A tyrosine, with a histidine right beside it, marks one side of the binding site on a SnoaL-like protein from Bacteroidota. Around the pair, strands mix small hydrophobic side chains with polar ones. These trials compared variants of a 69-residue minibinder that laid two helices across that surface. All structures and binding effects here were computed, not measured.

Target sequence: MKTPDSLNVTIAKQQVKEFCKNIEIWFNGTASGKDTLYQRISTSFDSSFAMITGDGNEINYQTFLTWLTSVYGQFPTRKIQVSDLKGYSTSHHVLVQFTEAQFTDDLITKRQSSAVFVIHQKKALWYHLVEQWAV

Starting binder: MVSNREDFKTFLDFNYEESKDRGKTVEEVKSIADRSFKQGSKHLGKEDYKETSKFFNKLLDKHLEELKQ

Computed backbone of the complex, before any changes:
């Protein structure tokens, strides 16, 4: 049996799962309360968040929010699954590596993601993310 | 105050191994690493930045030389 995750690693892994569930609902356009879901998603990110997409583009928090607004309901059949979550606590952050698969109709896309979280009041906030396309 | 070095090493090692497994080029690995360092170093004071930057560049150079082999 492997050593159990620390509390902070557990919290960050839960945030990965929760975000993927929330963003799936957002893509599908099936939120019971769109504004409530927007706030839940947007407040899970640190305001200095930045990411590097699989295509090598850098996206900051404001660009992410603009994109989020633009994609509500645009993928009504999309399903998102995360797997192979591995977490590590460091001195100031929590790192989580995971696989994300997206299924849109017959198309499957996969990413290997390396994420950095900051912990505030037992809540994990996305701070940095690097995505790399998987085969 | 070496905590920043530990964070950067852990993150950079993960991304390097993933990039290597995906067949990323030297240029792609360097670009990802440099931009991630910029993100992770936003709040460092001038002296901490200089020390951390030196450590970061030494680790990155090691990764890039290994990849060229």
């Amino acid at each position: 049996m492997k050593t159990p995750d620390s509390l902070n690693v557990t919290i960050a892994k839960q945030q990965v799962k929760e975000f993927c569930k929330n963003i799936e609902i957002w893509f599908n356009g099936t939120a019971s309360g769109k504004d409530t879901l927007y706030q839940r998603i947007s407040t899970s990110f640190d305001s200095s968040f930045a990411m590097i997409t699989g295509d090598g583009n850098e996206i900051n928090y404001q660009t992410f929010l603009t994109w989020l607004t633009s994609v509500y309901g645009q993928f009504p059949t999309r399903k998102i699954q995360v797997s192979d979550l591995k977490g590590y606590s460091t001195s100031h952050h929590v790192l989580v590596q995971f696989t994300e698969a997206q299924f849109t109709d017959d198309l499957i896309t996969k990413r290997q993601s390396s994420a950095v979280f900051v912990i505030h009041q037992k809540k994990a906030l996305w701070y940095h993310l690097v995505e790399q396309w998987a085969v | 105050m070496v905590s920043n070095r530990e964070d950067f090493k852990t993150f950079l090692d993960f991304n390097y191994e993933e990039s290597k497994d995906r067949g990323k080029t030297v240029e792609e690995v360097k670009s990802i690493a440099d931009r991630s360092f910029k993100q992770g170093s936003k709040h460092l004071g001038k002296e901490d930045y200089k020390e951390t930057s030196k450590f970061f560049n030494k680790l990155l150079d090691k990764h890039l030389e290994e990849l060229k082999q």

Each trial modified the reference, meaning the best design so far, beginning with the starting binder. Substitutions always refer to the binder.

## Trial 1: Positions 10 and 39

Thr10→His changed a first-helix residue resting on target Thr90 and Leu95. Gln39→Asn shortened a second-helix side chain that hydrogen-bonded to the target backbone at Ser48 and Tyr127. The predicted verdict: a large loss. No reliable pose emerged, though asparagine may have been too short for those bonds.

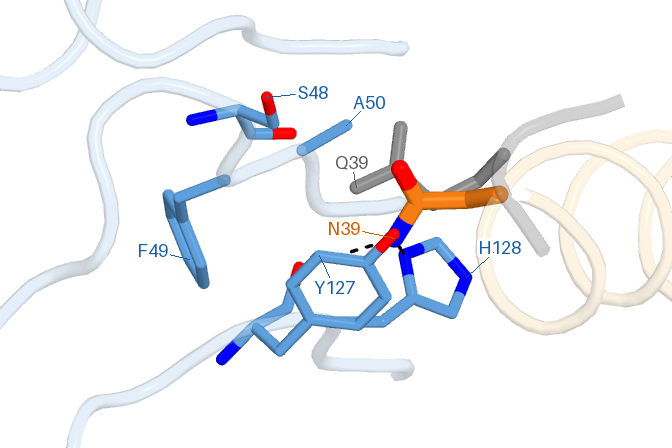
Gln39→Asn near target Ser48, Tyr127 and His128, with the old side chain gray, the new one orange and target residues blue. Only one of the repeated predictions is pictured each time, with dashes for its possible hydrogen bonds; the text counts only contacts that most of the models share.

## Trial 2: Positions 7, 18 and 42

Asp7→His, Glu18→Asn and Lys42→Arg replaced residues that hydrogen-bonded, respectively, to the target's Thr90–His93 loop, Gln97 and Ser48 backbone. In terms of predicted binding, this was a step backward. The binder shifted, putting His7 on target Leu95, Gln97 and Ser114, while Asn18 bonded to the target backbone at Trp133 and Arg42 at Ser48 and Tyr127. Binder Thr10 and Phe11 left target Leu95, which may have outweighed the new bonds.

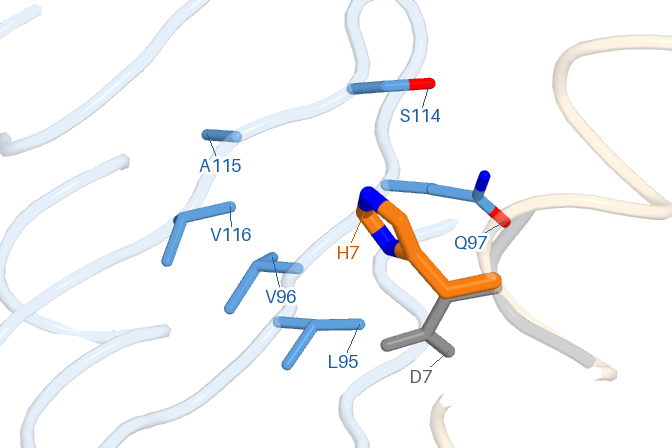
Asp7→His near target Leu95, Gln97 and Ser114, with the old binder overlaid on the new pose.

## Trial 3: Positions 3, 32 and 36

Ser3→Asn and Ser36→Arg replaced serines bonded to target His92 and His128, respectively, while Ile32→Ala trimmed a side chain touching target Val130. I'd call the trio a heavy loser for predicted binding. The binder could not be placed with confidence, so crowding by the long arginine was only a possibility.

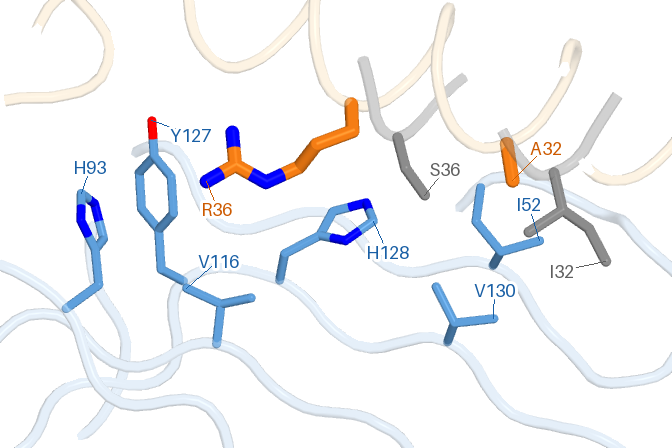
Ser36→Arg and Ile32→Ala near target Ile52, His128 and Val130.

## Trial 4: Positions 14 and 35

Phe14→Tyr added a hydroxyl to a ring lying against target Tyr88 and Leu95. Arg35→Asn shortened a residue that lay on target Ile52 and bonded to the Gly56 backbone. The computed verdict: a large loss. No dependable structure was available to show whether the added polarity or the shorter reach mattered.

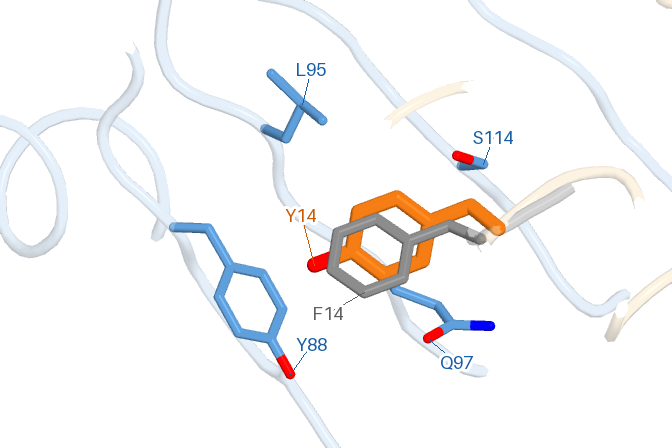
Phe14→Tyr overlaid on the reference pose, near target Tyr88 and Leu95.

## Trial 5: Positions 7 and 35

Asp7→Glu lengthened the acid bonded to the target's Thr90–His93 loop, and Arg35→Val replaced the partner of target Ile52 and Gly56. For modelled binding, this was a step down from the reference. The pose moved, with Glu7 meeting target Thr90 and Ser91, and Val35 meeting Val116, Tyr127 and His128. Binder Phe11 lost target Val116 and His128, suggesting a poorer fit.

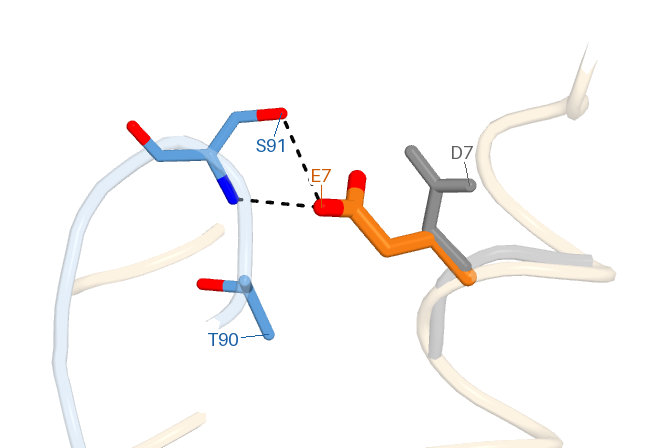
Asp7→Glu near target Thr90 and Ser91, with the old binder overlaid on the new pose.

## Trial 6: Positions 18 and 36

Glu18→Gln neutralized a residue touching target Gln97 and Gln112, and Ser36→Thr added a methyl group to the serine bonded to target His128. I'd call the pair a loser for expected binding. The pose was uncertain, leaving the cost of these conservative substitutions unexplained.

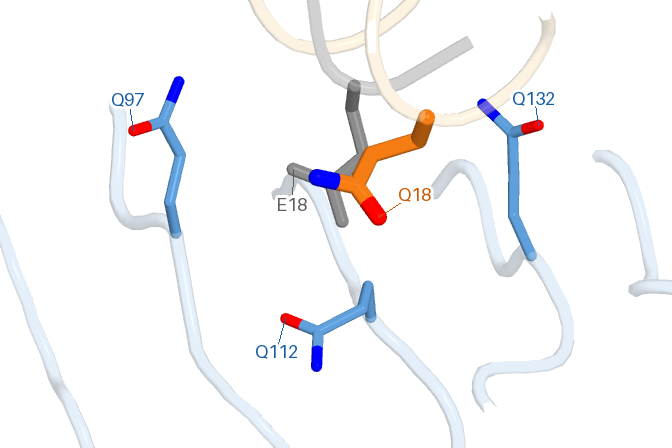
Glu18→Gln near target Gln97, Gln112 and Gln132.

## Trial 7: Positions 18, 22 and 39

Glu18→Val and Arg22→Val replaced two neighbors of target Gln112, while Gln39→Met removed the amide bonded to target Ser48 and Tyr127. The predicted verdict: a loss. No trustworthy pose resulted, but none of the new side chains could be expected to preserve the old hydrogen bonds.

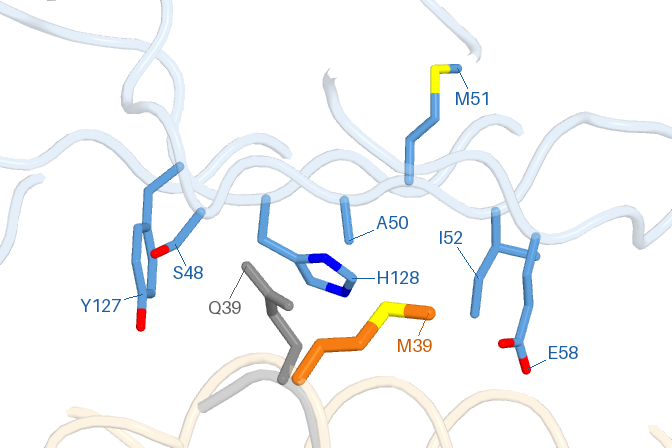
Gln39→Met near target Ser48, Ala50, Tyr127 and His128.

## Trial 8: Positions 7 and 36

Asp7→Phe exchanged the acid bonded to the target's Thr90–His93 loop for an aromatic ring, and Ser36→Thr altered the partner of target His128. In predicted binding, the variant fell behind the reference. Its placement was unreliable. Threonine at 36 had now appeared in two losses, though never alone.

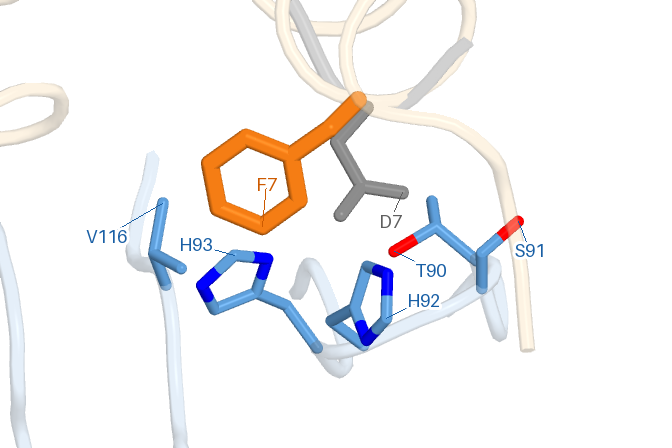
Asp7→Phe overlaid on the reference pose, near target Thr90, His92 and His93.

## Trial 9: Positions 7, 36 and 39

Asp7→Met, Ser36→Asp and Gln39→Ser changed the hydrogen-bond partners of the target's Thr90–His93 loop, its His128, and its backbone at Ser48 and Tyr127. I'd call this a loser by a wide predicted margin. No convincing pose appeared, perhaps because three attachment points were disturbed at once.

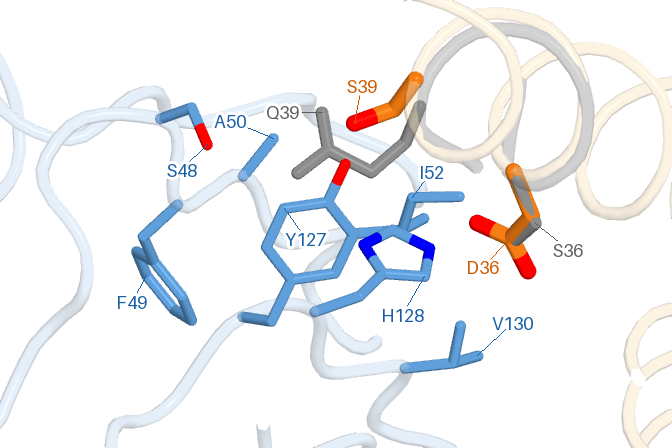
Gln39→Ser and Ser36→Asp overlaid on the reference pose, near target Ser48, Tyr127 and His128.

## Trial 10: Positions 35 and 42

Arg35→Lys kept a positive charge beside target Ile52 and Gly56, while Lys42→Ser shortened the side chain reaching the backbone of target Ser48. The computed verdict: a large loss. With the pose unresolved, neither substitution could be singled out.

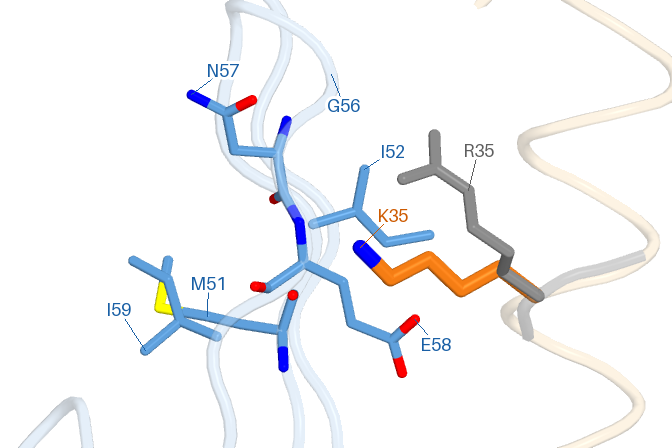
Arg35→Lys overlaid on the reference pose, near target Ile52, Gly56 and Glu58.

## Trial 11: Positions 35, 43 and 45

Arg35→Lys, beside target Ile52 and Gly56, came with His43→Leu and Gly45→Thr. His43 had only grazed target Ser48 and Tyr127, and Gly45 had no lasting contact. In terms of predicted binding, this was an improvement, and it became the reference.

Lys35 kept arginine's contacts, Thr45 found no steady partner, and Leu43 settled against target His93 and Tyr127. Leucine's packing on those rings plausibly helped, although a few contacts elsewhere were lost, including the bond from binder Lys42 to target Ser48.

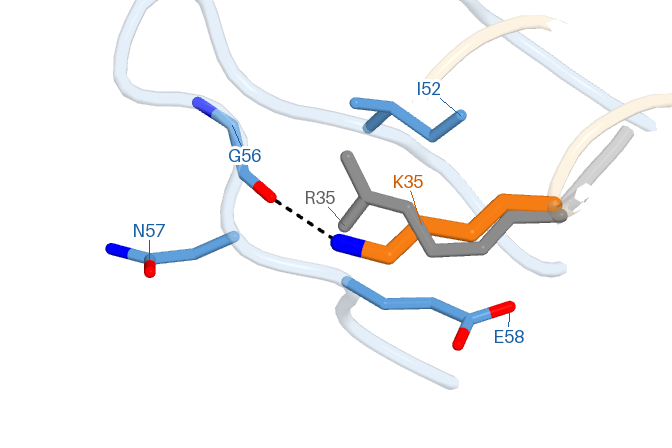
Arg35→Lys near target Ile52, Gly56 and Glu58.

## Trial 12: Positions 3 and 40

Ser3→Gln replaced a serine now bonded to target Ser91, and Gly40→Ile added a side chain where the second helix merely brushed target Tyr127. I'd call the pair a winner for predicted binding, and both were carried forward. Gln3 hardly reached target Thr90, but Ile40 lay against Val116 and His128, probably filling space that glycine had left empty.

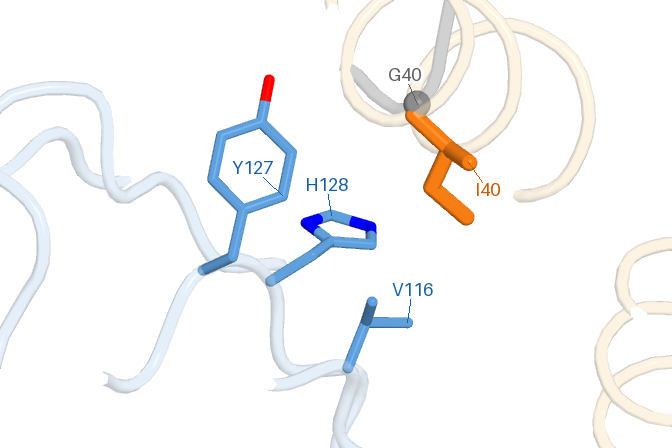
Gly40→Ile near target Val116, Tyr127 and His128.

## Trial 13: Positions 7 and 35

Asp7→Phe replaced an acid that by now only leaned on target Thr90. Lys35→Arg changed a residue contacting target Ile52, Gly56 and Glu58. The predicted verdict: a large gain, and a new reference.

Phe7 nestled against target Thr90, His93, Val94, Leu95 and Val116. Arg35 kept target Ile52 and Gly56 and formed a salt bridge with Glu58. Both ring burial and charge pairing may have contributed. Phenylalanine had been part of a loss in trial 8, so its value may have depended on its surroundings, or been masked there by Ser36→Thr.

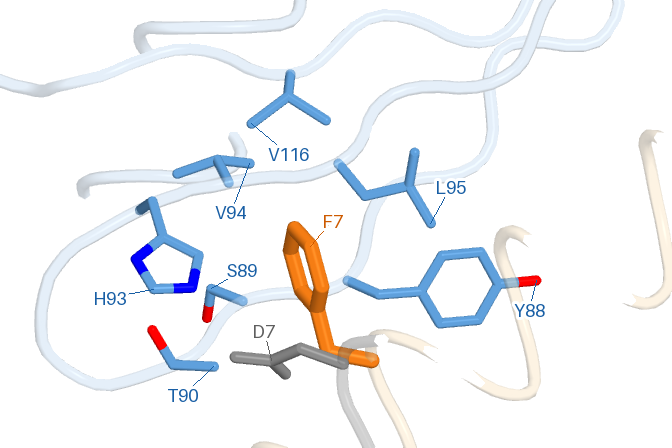
Asp7→Phe near target Thr90, His93, Val94, Leu95 and Val116.

## Trial 14: Positions 39 and 42

Gln39→Trp replaced the amide bonded to the target backbone at Ser48 and Tyr127, and Lys42→Leu changed a residue now just skimming Tyr127. For modelled binding, this was a long step backward. Leu42 remained peripheral. Trp39 touched target Ala50 and His128 and bonded to Glu58, but both of glutamine's side-chain bonds were gone, the likeliest cause.

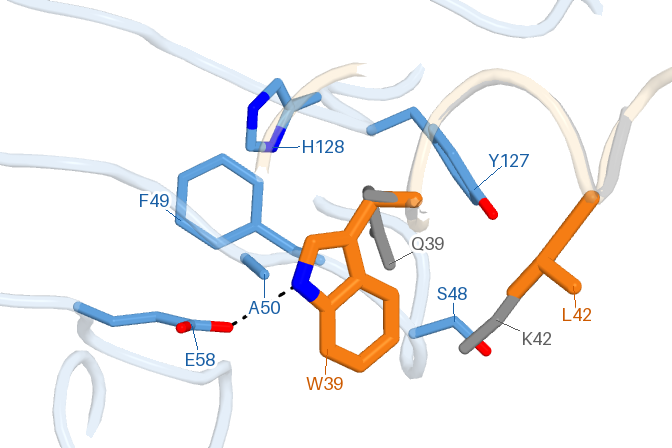
Gln39→Trp and Lys42→Leu near target Ser48, Ala50, Glu58 and Tyr127.

## Trial 15: Positions 3, 21 and 24

Gln3→Ser shortened a residue contacting target Thr90 and Ser91, Asp21→Lys reversed a charge with no steady target partner, and Lys24→Leu replaced a lysine bonded to target Gln132. I'd call the set a winner for expected binding, and it became the reference.

None of the new side chains engaged the target much. However, binder Met1 now rested on target Thr90 and Ser91, and binder Val2 made a backbone-to-backbone hydrogen bond with target Ser89. The benefit may have been indirect, through a better-seated N-terminus.

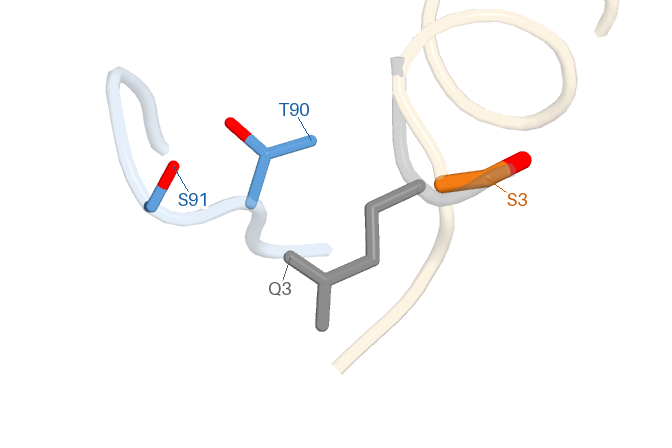
Gln3→Ser near target Thr90 and Ser91.

## Trial 16: Positions 22 and 36

Arg22→Tyr replaced an arginine that bonded to target Gly54 and Gln132 and lay against Trp133. Ser36→Leu removed the hydroxyl bonded to target His128. The computed verdict: a large loss. No reliable pose emerged, though lost hydrogen bonds and crowding at position 36 were both plausible.

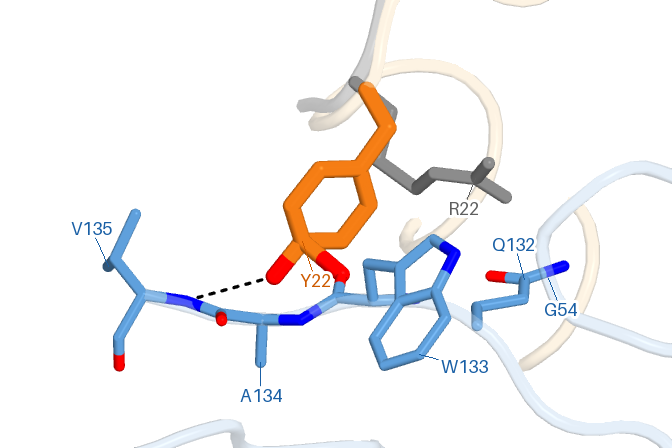
Arg22→Tyr near target Gly54, Gln132 and Trp133.

## What the predictions favored

The best design came from trial 15. It had a confidently modelled interface and far better predicted binding than the start, from which it differed by Asp7→Phe, Asp21→Lys, Lys24→Leu, Gly40→Ile, His43→Leu and Gly45→Thr.

Final binder: MVSNREFFKTFLDFNYEESKKRGLTVEEVKSIADRSFKQISKLLTKEDYKETSKFFNKLLDKHLEELKQ

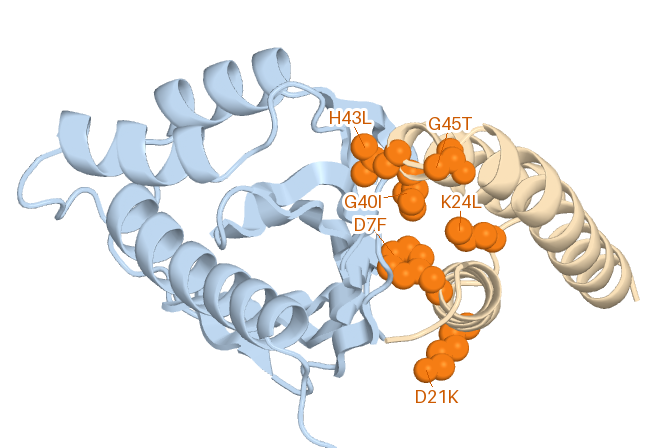
The final complex, with the target pale blue, the binder pale orange and side chains that differ from the start as orange spheres.

No substitution was tested alone, so preferences at single positions are inferences. The predictions favored hydrophobic side chains at binder positions 7, 40 and 43, where phenylalanine, isoleucine and leucine together covered the target's His93, Leu95, Val116, Val118, Tyr127 and His128. Binder Thr10, Phe11 and Phe14 extended that packing along the strands.

Around this patch, they favored polar side chains with the proper reach: Gln39 for the target backbone at Ser48 and Tyr127, a small Ser36 for target His128, and Arg22 for target Gly54 and Gln132. Position 35 suited a long, positive side chain, with arginine able to pair with target Glu58.

The predictions argued against short side chains at 35 and against replacing Ser36 or Gln39, since every variant that did so fell behind, even with conservative substitutions. They favored adding hydrophobic bulk where contact was sparse, while keeping those hydrogen bonds intact.